# A nanobody against a Treponema Se/S carrier protein-like domain

The target is a putative Se/S carrier protein-like domain-containing protein from Treponema.

Target sequence: MKEYLITFHTHYDSLVCMRAVNKTDNAKTGELTAKLVPVPRSVSSSCGTALKLIFKEGLAFDKDYFSQFDYDAFYYLSEDGKYVEV

Starting nanobody, numbered sequentially along the chain: EVQLVESGGGLVQAGGSLRLFCAASGFTVSKNFMAWLRQAPGKRREWVALIDDDGELLYADSVKDRFTISRDNAKNTVSLQMNSLKPEDTAIYFCARISLSSSGLWGQGTQVTVSS

Folding the sequences together gives this model.
């Protein structure tokens, strides 16, 4: 499983993105899961909502798909449990 | 080719109403995730209203209870009814299709100006 985290400028941006991702074919088949989580403190000292994405192995990640949602930043969860900006 | 064209913008007094229209070509609005955004000078573009392919709605708190997004499947249009307009609603309004598989699509926008 590969895990990513997306931060946004507003709560509404995160809701729009989550609603769209959950309608994709990959989400409908369970190959991709997306849920809102509090922004981890290791990522930002500001409070807020982030979108956690979990991909099954072998599923291609296309960061460019997300450019339409005006996100703040993308992070990959490394094997040692740290979020690394991508 | 796919295209979105906004119309219905203009000058209106505070407290007034205006209805925006978005004509789609090259695809059907009823099977797509459609939205309105707006951008005031010097500000970030913001999501205003959304209607998904199941007809479920989402509104920004700043416009909730004043704005209504709807679609007309026969005319292949999306509209935004804006009531109780305030000067802070002054912006260029954009119609958008949110993609579920590729990049999104949006039009060139229509200006809405609300005078005090």
């Amino acid at each position: 499983m590969k895990e990513y985290l997306i931060t946004f400028h507003t709560h509404y941006d995160s809701l729009v993105c989550m609603r769209a991702v959950n309608k994709t074919d990959n989400a409908k088949t369970g190959e991709l899961t997306a849920k809102l989580v509090p922004v981890p403190r290791s990522v930002s000292s500001s409070c807020g909502t982030a979108l956690k994405l979990i991909f099954k192995e072998g599923l291609a990640f296309d960061k460019d798909y997300f450019s339409q949602f005006d996100y703040d930043a993308f992070y990959y969860l490394s094997e040692d449990g740290k979020y690394v900006e991508v | 080719e796919v295209q979105l064209v906004e119309s219905g913008g203009g000058l209106v007094q505070a407290g007034g109403s205006l209805r925006l229209f978005c004509a789609a070509s090259g695809f059907t609005v009823s099977k797509n995730f459609m939205a309105w955004l707006r951008q005031a000078p010097g500000k970030r573009r913001e999501w205003v209203a959304l209607i998904d392919d199941d007809g479920e709605l989402l509104y920004a708190d700043s416009v909730k209870d004043r704005f209504t997004i709807s679609r007309d499947n026969a005319k292949n249009t999306v509209s935004l009814q804006m009531n109780s307009l305030k000067p802070e609603d002054t912006a260029i309004y954009f119609c958008a299709r949110i993609s579920l598989s590729s990049s999104g699509l949006w039009g060139q926008g229509t200006q809405v100006t609300v005078s005090s």

All structures and effects here come from comparing computed models of the complex, not from measurement.

## The CDR loops against the target's helices

Computed for the binder mutation leucine 58 to phenylalanine: much weaker binding to the target. In the parent, meaning the best design so far, this CDR2 leucine packs against target Leu15 and Val16. The mutant has no reliable docked pose. A rigid aromatic ring may be too large for that patch of helix.

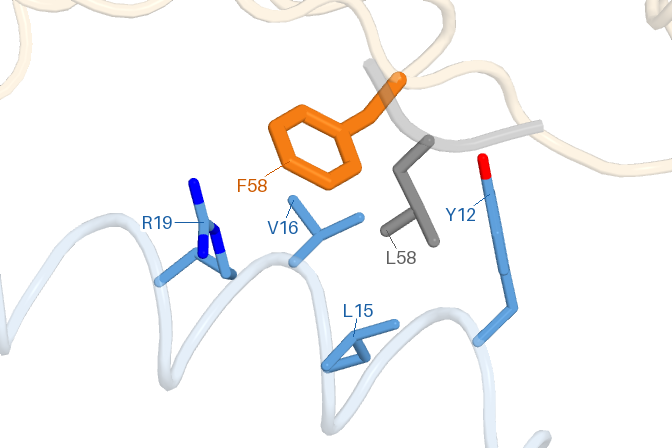
Leucine 58 to phenylalanine beside target Tyr12, Leu15, Val16 and Arg19, with the old side chain gray, the new one orange and target residues blue, as in all close-ups. Throughout, dashed lines are the polar contacts of just the one model drawn; the description keeps to bonds found in a majority of the models.

The next mutant combines asparagine 32 to tyrosine, leucine 100 to phenylalanine, serine 101 to arginine and glycine 104 to methionine. Here the set sharply lowers predicted binding. In the parent, Asn32 of CDR1 has no consistent partner. In CDR3, Leu100 rests on target Ala20 and Lys23, Ser101 grazes target Tyr65, and Gly104 makes a backbone hydrogen bond to target Gln68. Every replacement is larger, and the mutant cannot be placed confidently. Crowding is plausible, but we cannot blame any one mutation.

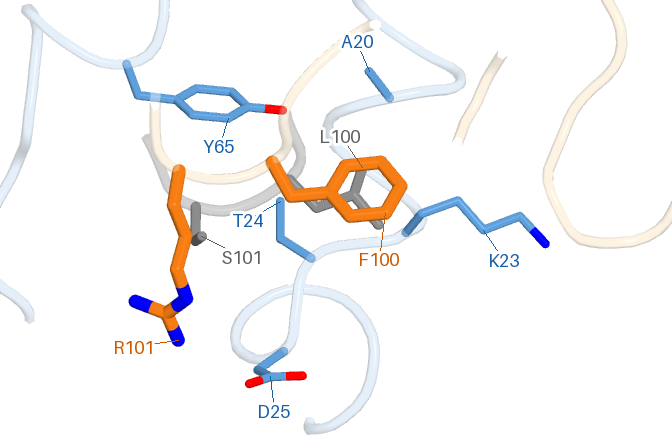
Leucine 100 to phenylalanine and serine 101 to arginine, with target Ala20, Lys23, Thr24, Asp25 and Tyr65.

My read on phenylalanine 33 to leucine, in CDR1, is a probable gain in predicted affinity. The ring lies across target Arg19, Ala20 and Lys23. Leucine keeps the latter two, and binder Asp52, already salt-bridged to Lys23, now packs against it too. A smaller hydrophobic side chain may let the neighboring CDR2 loop settle closer. This mutant becomes the parent.

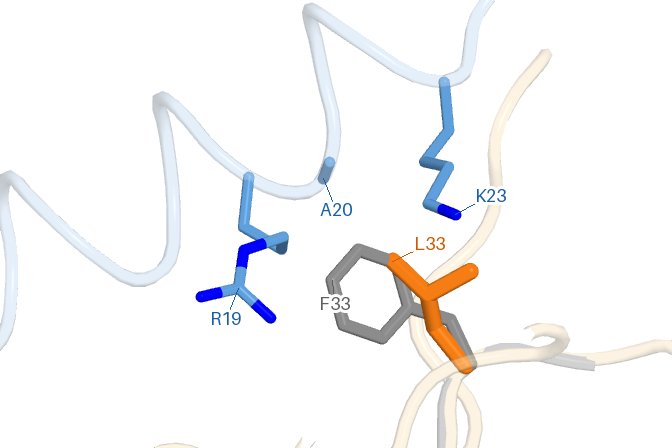
Phenylalanine 33 to leucine, with target Arg19, Ala20 and Lys23.

Were the binder to take on isoleucine 98 to phenylalanine, the expected result would be a large loss of binding. Ile98, in CDR3, packs against target Phe69. Two aromatic rings can pair well, but this mutant yields no trustworthy pose, so the space may suit only a more compact side chain.

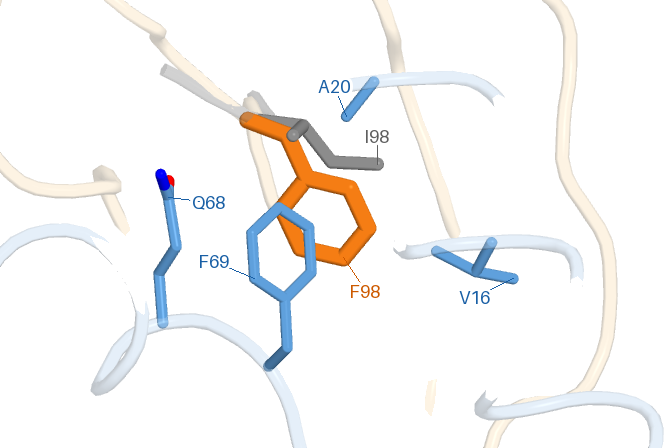
Isoleucine 98 to phenylalanine, with target Val16, Ala20, Gln68 and Phe69.

Relative to the parent, leucine 100 to valine leaves the modelled association about the same. Leucine in this parent reaches target Ala20, Lys23 and Thr24, while the shorter valine keeps only Lys23 and Thr24. The Ala20 contact therefore seems dispensable. The parent retains leucine.

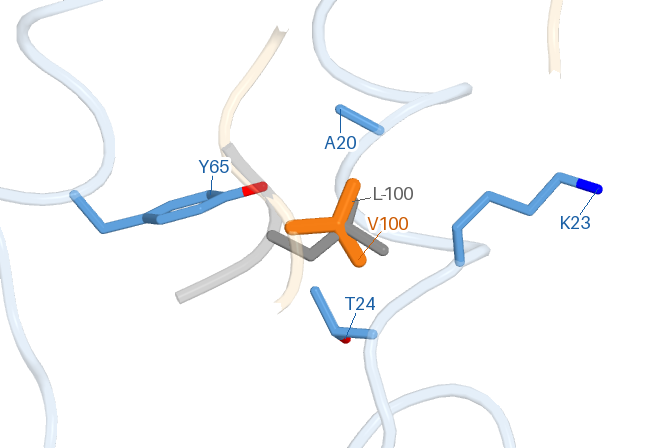
Leucine 100 to valine, with target Ala20, Lys23, Thr24 and Tyr65.

With leucine 50 to isoleucine, in CDR2, the predicted grip is no tighter or looser than before. Leu50 only brushes target Tyr12, Val16 and Arg19. Isoleucine packs properly on Val16, but binder Trp106 loses its packing on target Gln68. The two changes may cancel, and the mutation is not kept.

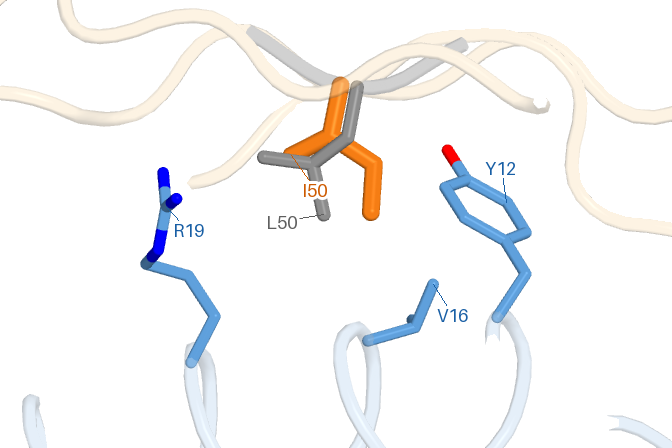
Leucine 50 to isoleucine, with target Tyr12, Val16 and Arg19.

Computed for glycine 104 to glutamine: far weaker binding. Gly104 hydrogen-bonds to target Gln68 through its backbone, and the mutant has no dependable pose. Glutamine is a good hydrogen-bonding residue in general, but its long side chain may crowd this close approach or alter the shape of CDR3.

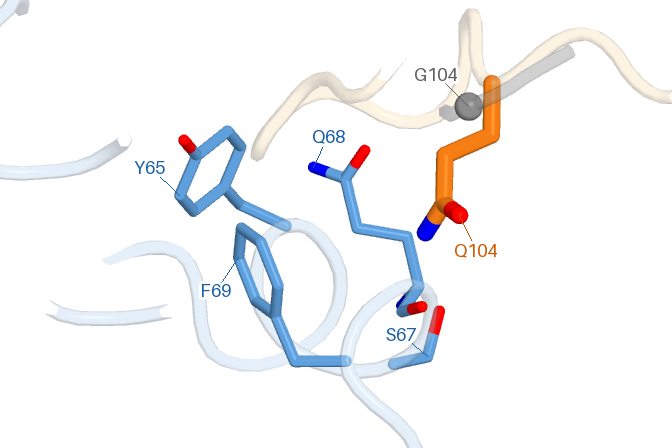
Glycine 104 to glutamine, laid onto the parent's pose, with target Tyr65, Ser67, Gln68 and Phe69.

Here leucine 33 to aspartate greatly lowers predicted binding. Leu33 packs on target Ala20 and Lys23, and with aspartate no convincing complex emerges. A negative charge might seem a natural partner for Lys23, but binder Asp52, Asp53 and Asp54 already pair with it. Position 33 probably serves to cover nonpolar surface, including the hydrocarbon stem of that lysine.

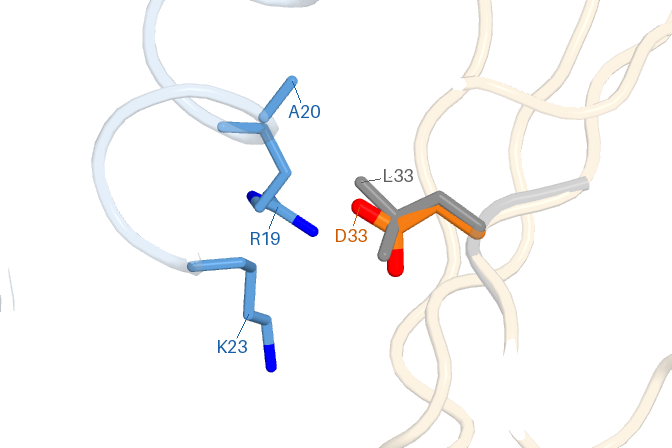
Leucine 33 to aspartate, laid onto the parent's pose, with target Arg19, Ala20 and Lys23.

## The surface around target Tyr12 and the CDR3 contacts

Now take leucine 58 to valine, isoleucine 98 to threonine, serine 99 to arginine and leucine 100 to isoleucine together. My read is a probable large loss in computed affinity. In the parent, Leu58 packs on target Tyr12, Leu15 and Val16 and makes a backbone hydrogen bond to Tyr12. Ile98 meets target Phe69, the Ser99 backbone bonds to target Tyr65 and Gln68, and Leu100 covers target Ala20, Lys23 and Thr24. The mutant's placement is too uncertain to show which contacts survive. Reduced hydrophobic packing and a bulky new charge could both contribute.

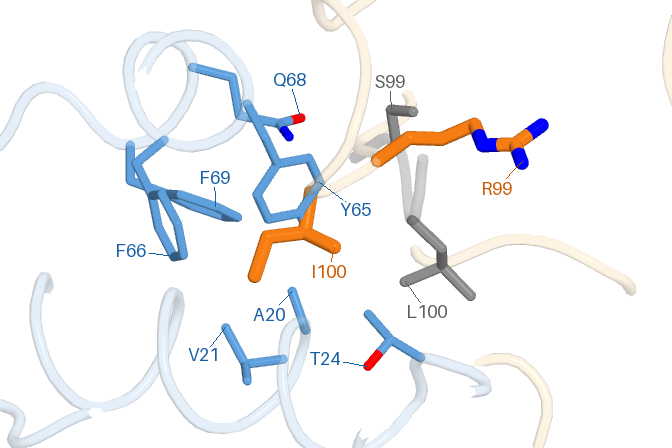
Leucine 100 to isoleucine and serine 99 to arginine, laid onto the parent's pose, with target Ala20, Val21, Thr24, Tyr65, Phe66, Gln68 and Phe69.

Should the binder take on tyrosine 59 to methionine, the prediction is an improvement in binding. Old and new side chains alike make only glancing contact with target Tyr12, so the contacts do not explain the gain from this CDR2 mutation. Met59 is carried into the new parent.

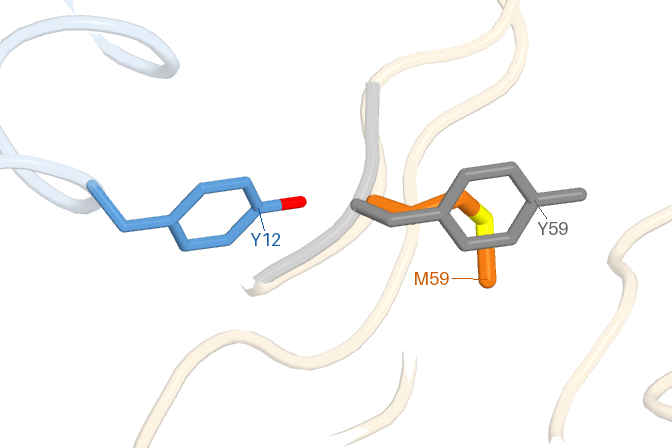
Tyrosine 59 to methionine, with target Tyr12.

Relative to that parent, leucine 100 to isoleucine weakens the predicted association. Leucine's packing on target Ala20, Lys23 and Thr24 gives way to faint contact with those residues and Tyr65. Binder Ser102 also loses its backbone hydrogen bond to target Gln68. Branching next to the backbone is unlikely to be the whole cause, since valine shares it and is tolerated. Isoleucine's extra carbon on that branched frame may sit awkwardly.

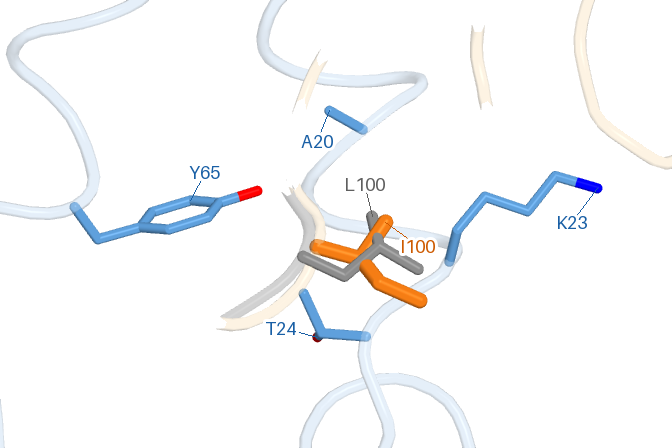
Leucine 100 to isoleucine, with target Ala20, Lys23, Thr24 and Tyr65.

With leucine 50 to isoleucine, serine 99 to glycine, leucine 100 to valine and glycine 104 to proline, the modelled grip is tighter than before. Ile50 turns a marginal contact into packing on target Val16. Gly99 preserves the backbone hydrogen bonds to target Tyr65 and Gln68, and Val100 holds target Lys23 and Thr24 while releasing Ala20. Pro104 packs on Gln68 in place of glycine's hydrogen bond, and binder Ser102 loses its bond to Gln68 as well.

The mutations at 50 and 100 are each neutral alone, which points toward Gly99, Pro104 or the combination, though this mutant cannot separate them. All four pass into the new parent.

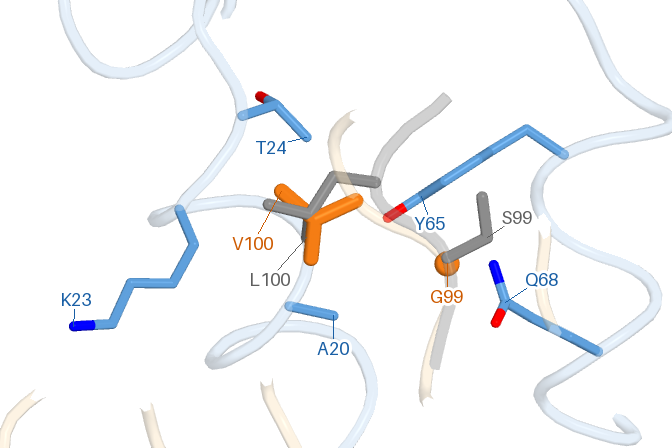
Leucine 100 to valine and serine 99 to glycine, with target Ala20, Lys23, Thr24, Tyr65 and Gln68.

## The helical face from target Tyr12 to Lys23, and the Tyr65–Gln68 patch

Computed for glycine 99 to tyrosine: much weaker binding. The backbone hydrogen bonds to target Tyr65 and Gln68 remain, the new ring packs on Tyr65, and binder Arg44 gains a salt bridge to target Asp70. These added contacts do not account for the loss. A large side chain may strain the loop, and a richer set of contacts need not mean a better design.

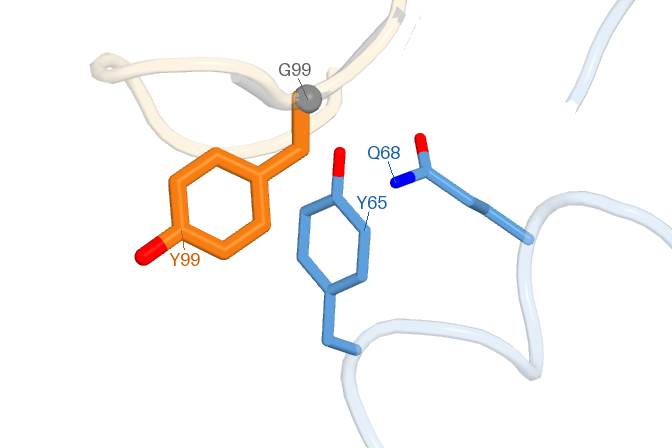
Glycine 99 to tyrosine, with target Tyr65 and Gln68.

Here leucine 33 to threonine markedly lowers predicted binding. In the current parent, Leu33 packs on target Arg19 as well as Ala20 and Lys23, whereas threonine hardly reaches even Lys23. A new backbone hydrogen bond between binder Glu56 and target Arg19 does not compensate. As with aspartate, a short polar side chain appears to leave this surface poorly covered.

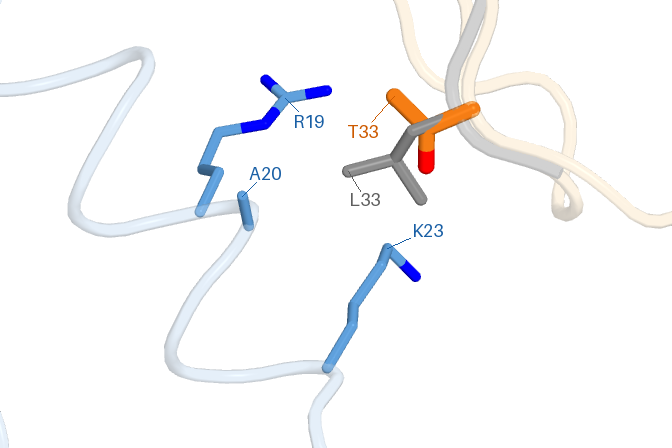
Leucine 33 to threonine, with target Arg19, Ala20 and Lys23.

I read proline 104 to valine as a probable large drop in predicted affinity. Valine still packs on target Gln68, but the binder shifts on the target. Ile98 comes away from target Phe69, and Val100 from target Lys23 and Thr24. Proline restricts the backbone, while glycine permits conformations that other residues disfavor. Either may support a CDR3 shape that valine and glutamine do not.

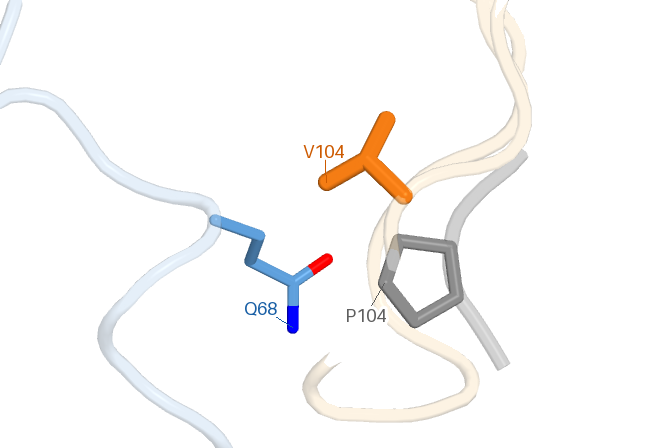
Proline 104 to valine, with target Gln68.

Were the binder to revert, leucine 33 to phenylalanine, the expected result would be a large loss of binding. Both residues pack on target Arg19, Ala20 and Lys23. With the ring, binder Arg44 gains a salt bridge to target Asp70, but binder Val100 loses target Thr24. The extra bulk may nudge CDR3 away. Leucine is thus preferred to phenylalanine in two different backgrounds.

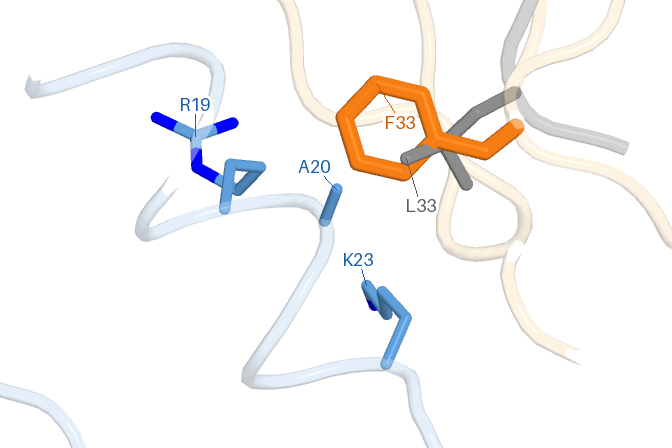
Leucine 33 to phenylalanine, with target Arg19, Ala20 and Lys23.

Compared with the parent, leucine 58 to glutamate greatly weakens the modelled association. Glutamate keeps the packing and backbone hydrogen bond with target Tyr12, but trades target Leu15 and Val16 for a salt bridge to target Arg19. Binder Arg44, Trp47 and Ile50 gain contacts with target Asp70, Asp13 and Arg19, respectively. Meanwhile binder Leu33 loses target Arg19 and Lys23, and Ile98 loses target Phe69. The new charge pairs apparently cannot repay the lost hydrophobic packing.

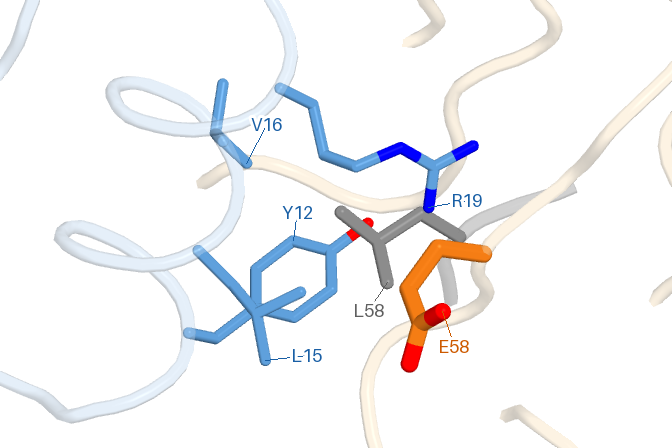
Leucine 58 to glutamate, with target Tyr12, Leu15, Val16 and Arg19.

With glycine 99 to serine, the predicted grip is looser than before. Both residues make the same backbone hydrogen bonds to target Tyr65 and Gln68, so the difference may lie in loop geometry. This reversion isolates one member of the earlier combination and indicates that Gly99 helps in this background. Serine costs less than tyrosine, consistent with a site that prefers no side chain. The parent keeps glycine.

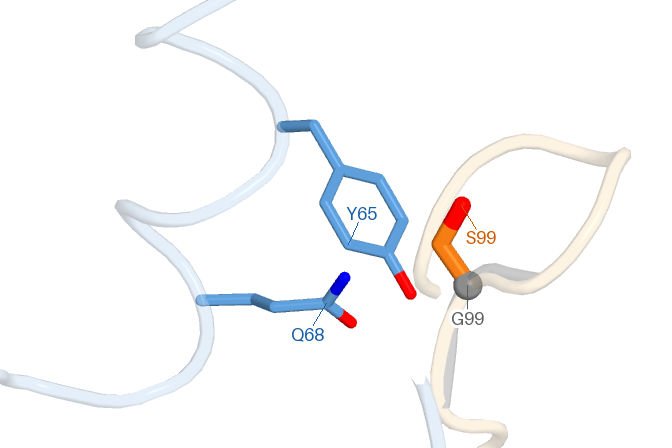
Glycine 99 to serine, with target Tyr65 and Gln68.

## The interface as a whole

The best design carries Leu33, Ile50, Met59, Gly99, Val100 and Pro104. It has a confidently modelled interface and is predicted to bind far better than the starting nanobody.

Final sequence: EVQLVESGGGLVQAGGSLRLFCAASGFTVSKNLMAWLRQAPGKRREWVAIIDDDGELLMADSVKDRFTISRDNAKNTVSLQMNSLKPEDTAIYFCARIGVSSSPLWGQGTQVTVSS

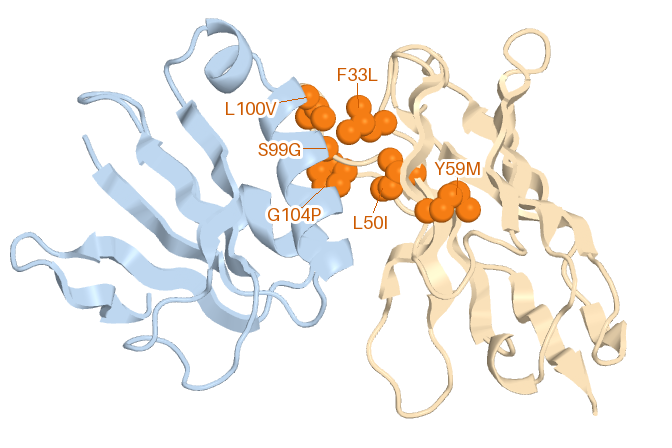
The final complex, with the target pale blue, the binder pale orange and the side chains that differ from the start as orange spheres.

Along the target helix from Tyr12 to Thr24, the predictions favor moderately sized aliphatic side chains. Binder Leu33 covers target Arg19, Ala20 and Lys23, and Leu58 covers target Tyr12, Leu15 and Val16. Leucine and isoleucine are comparable at binder position 50, while position 100 accepts leucine or valine more readily than isoleucine. Methionine is favored over tyrosine at 59, for no visible reason.

Around target Tyr65, Gln68 and Phe69, the predictions favor a compact CDR3: isoleucine at 98, glycine at 99 with its backbone hydrogen bonds, and proline at 104, or glycine as in the earlier parents.

Other contacts come from positions never mutated, so their preferences are untested. Binder Asp52, Asp53 and Asp54 pair with target Lys23, and Asp52 also with target Arg19. In the binder framework, Arg44 meets target His9, Arg45 pairs with target Asp70, and Trp106 rests on target Gln68. Binder Trp47, Val48 and Ala60 gather around target Tyr12, with Trp47 also reaching Val16 and Phe69.

The predictions disfavor aromatic rings at binder positions 33, 58, 98 and 99, short polar residues at 33, and glutamine or valine at 104. They also argue against putting an acidic residue at 33 or 58, even with a positive target residue within reach.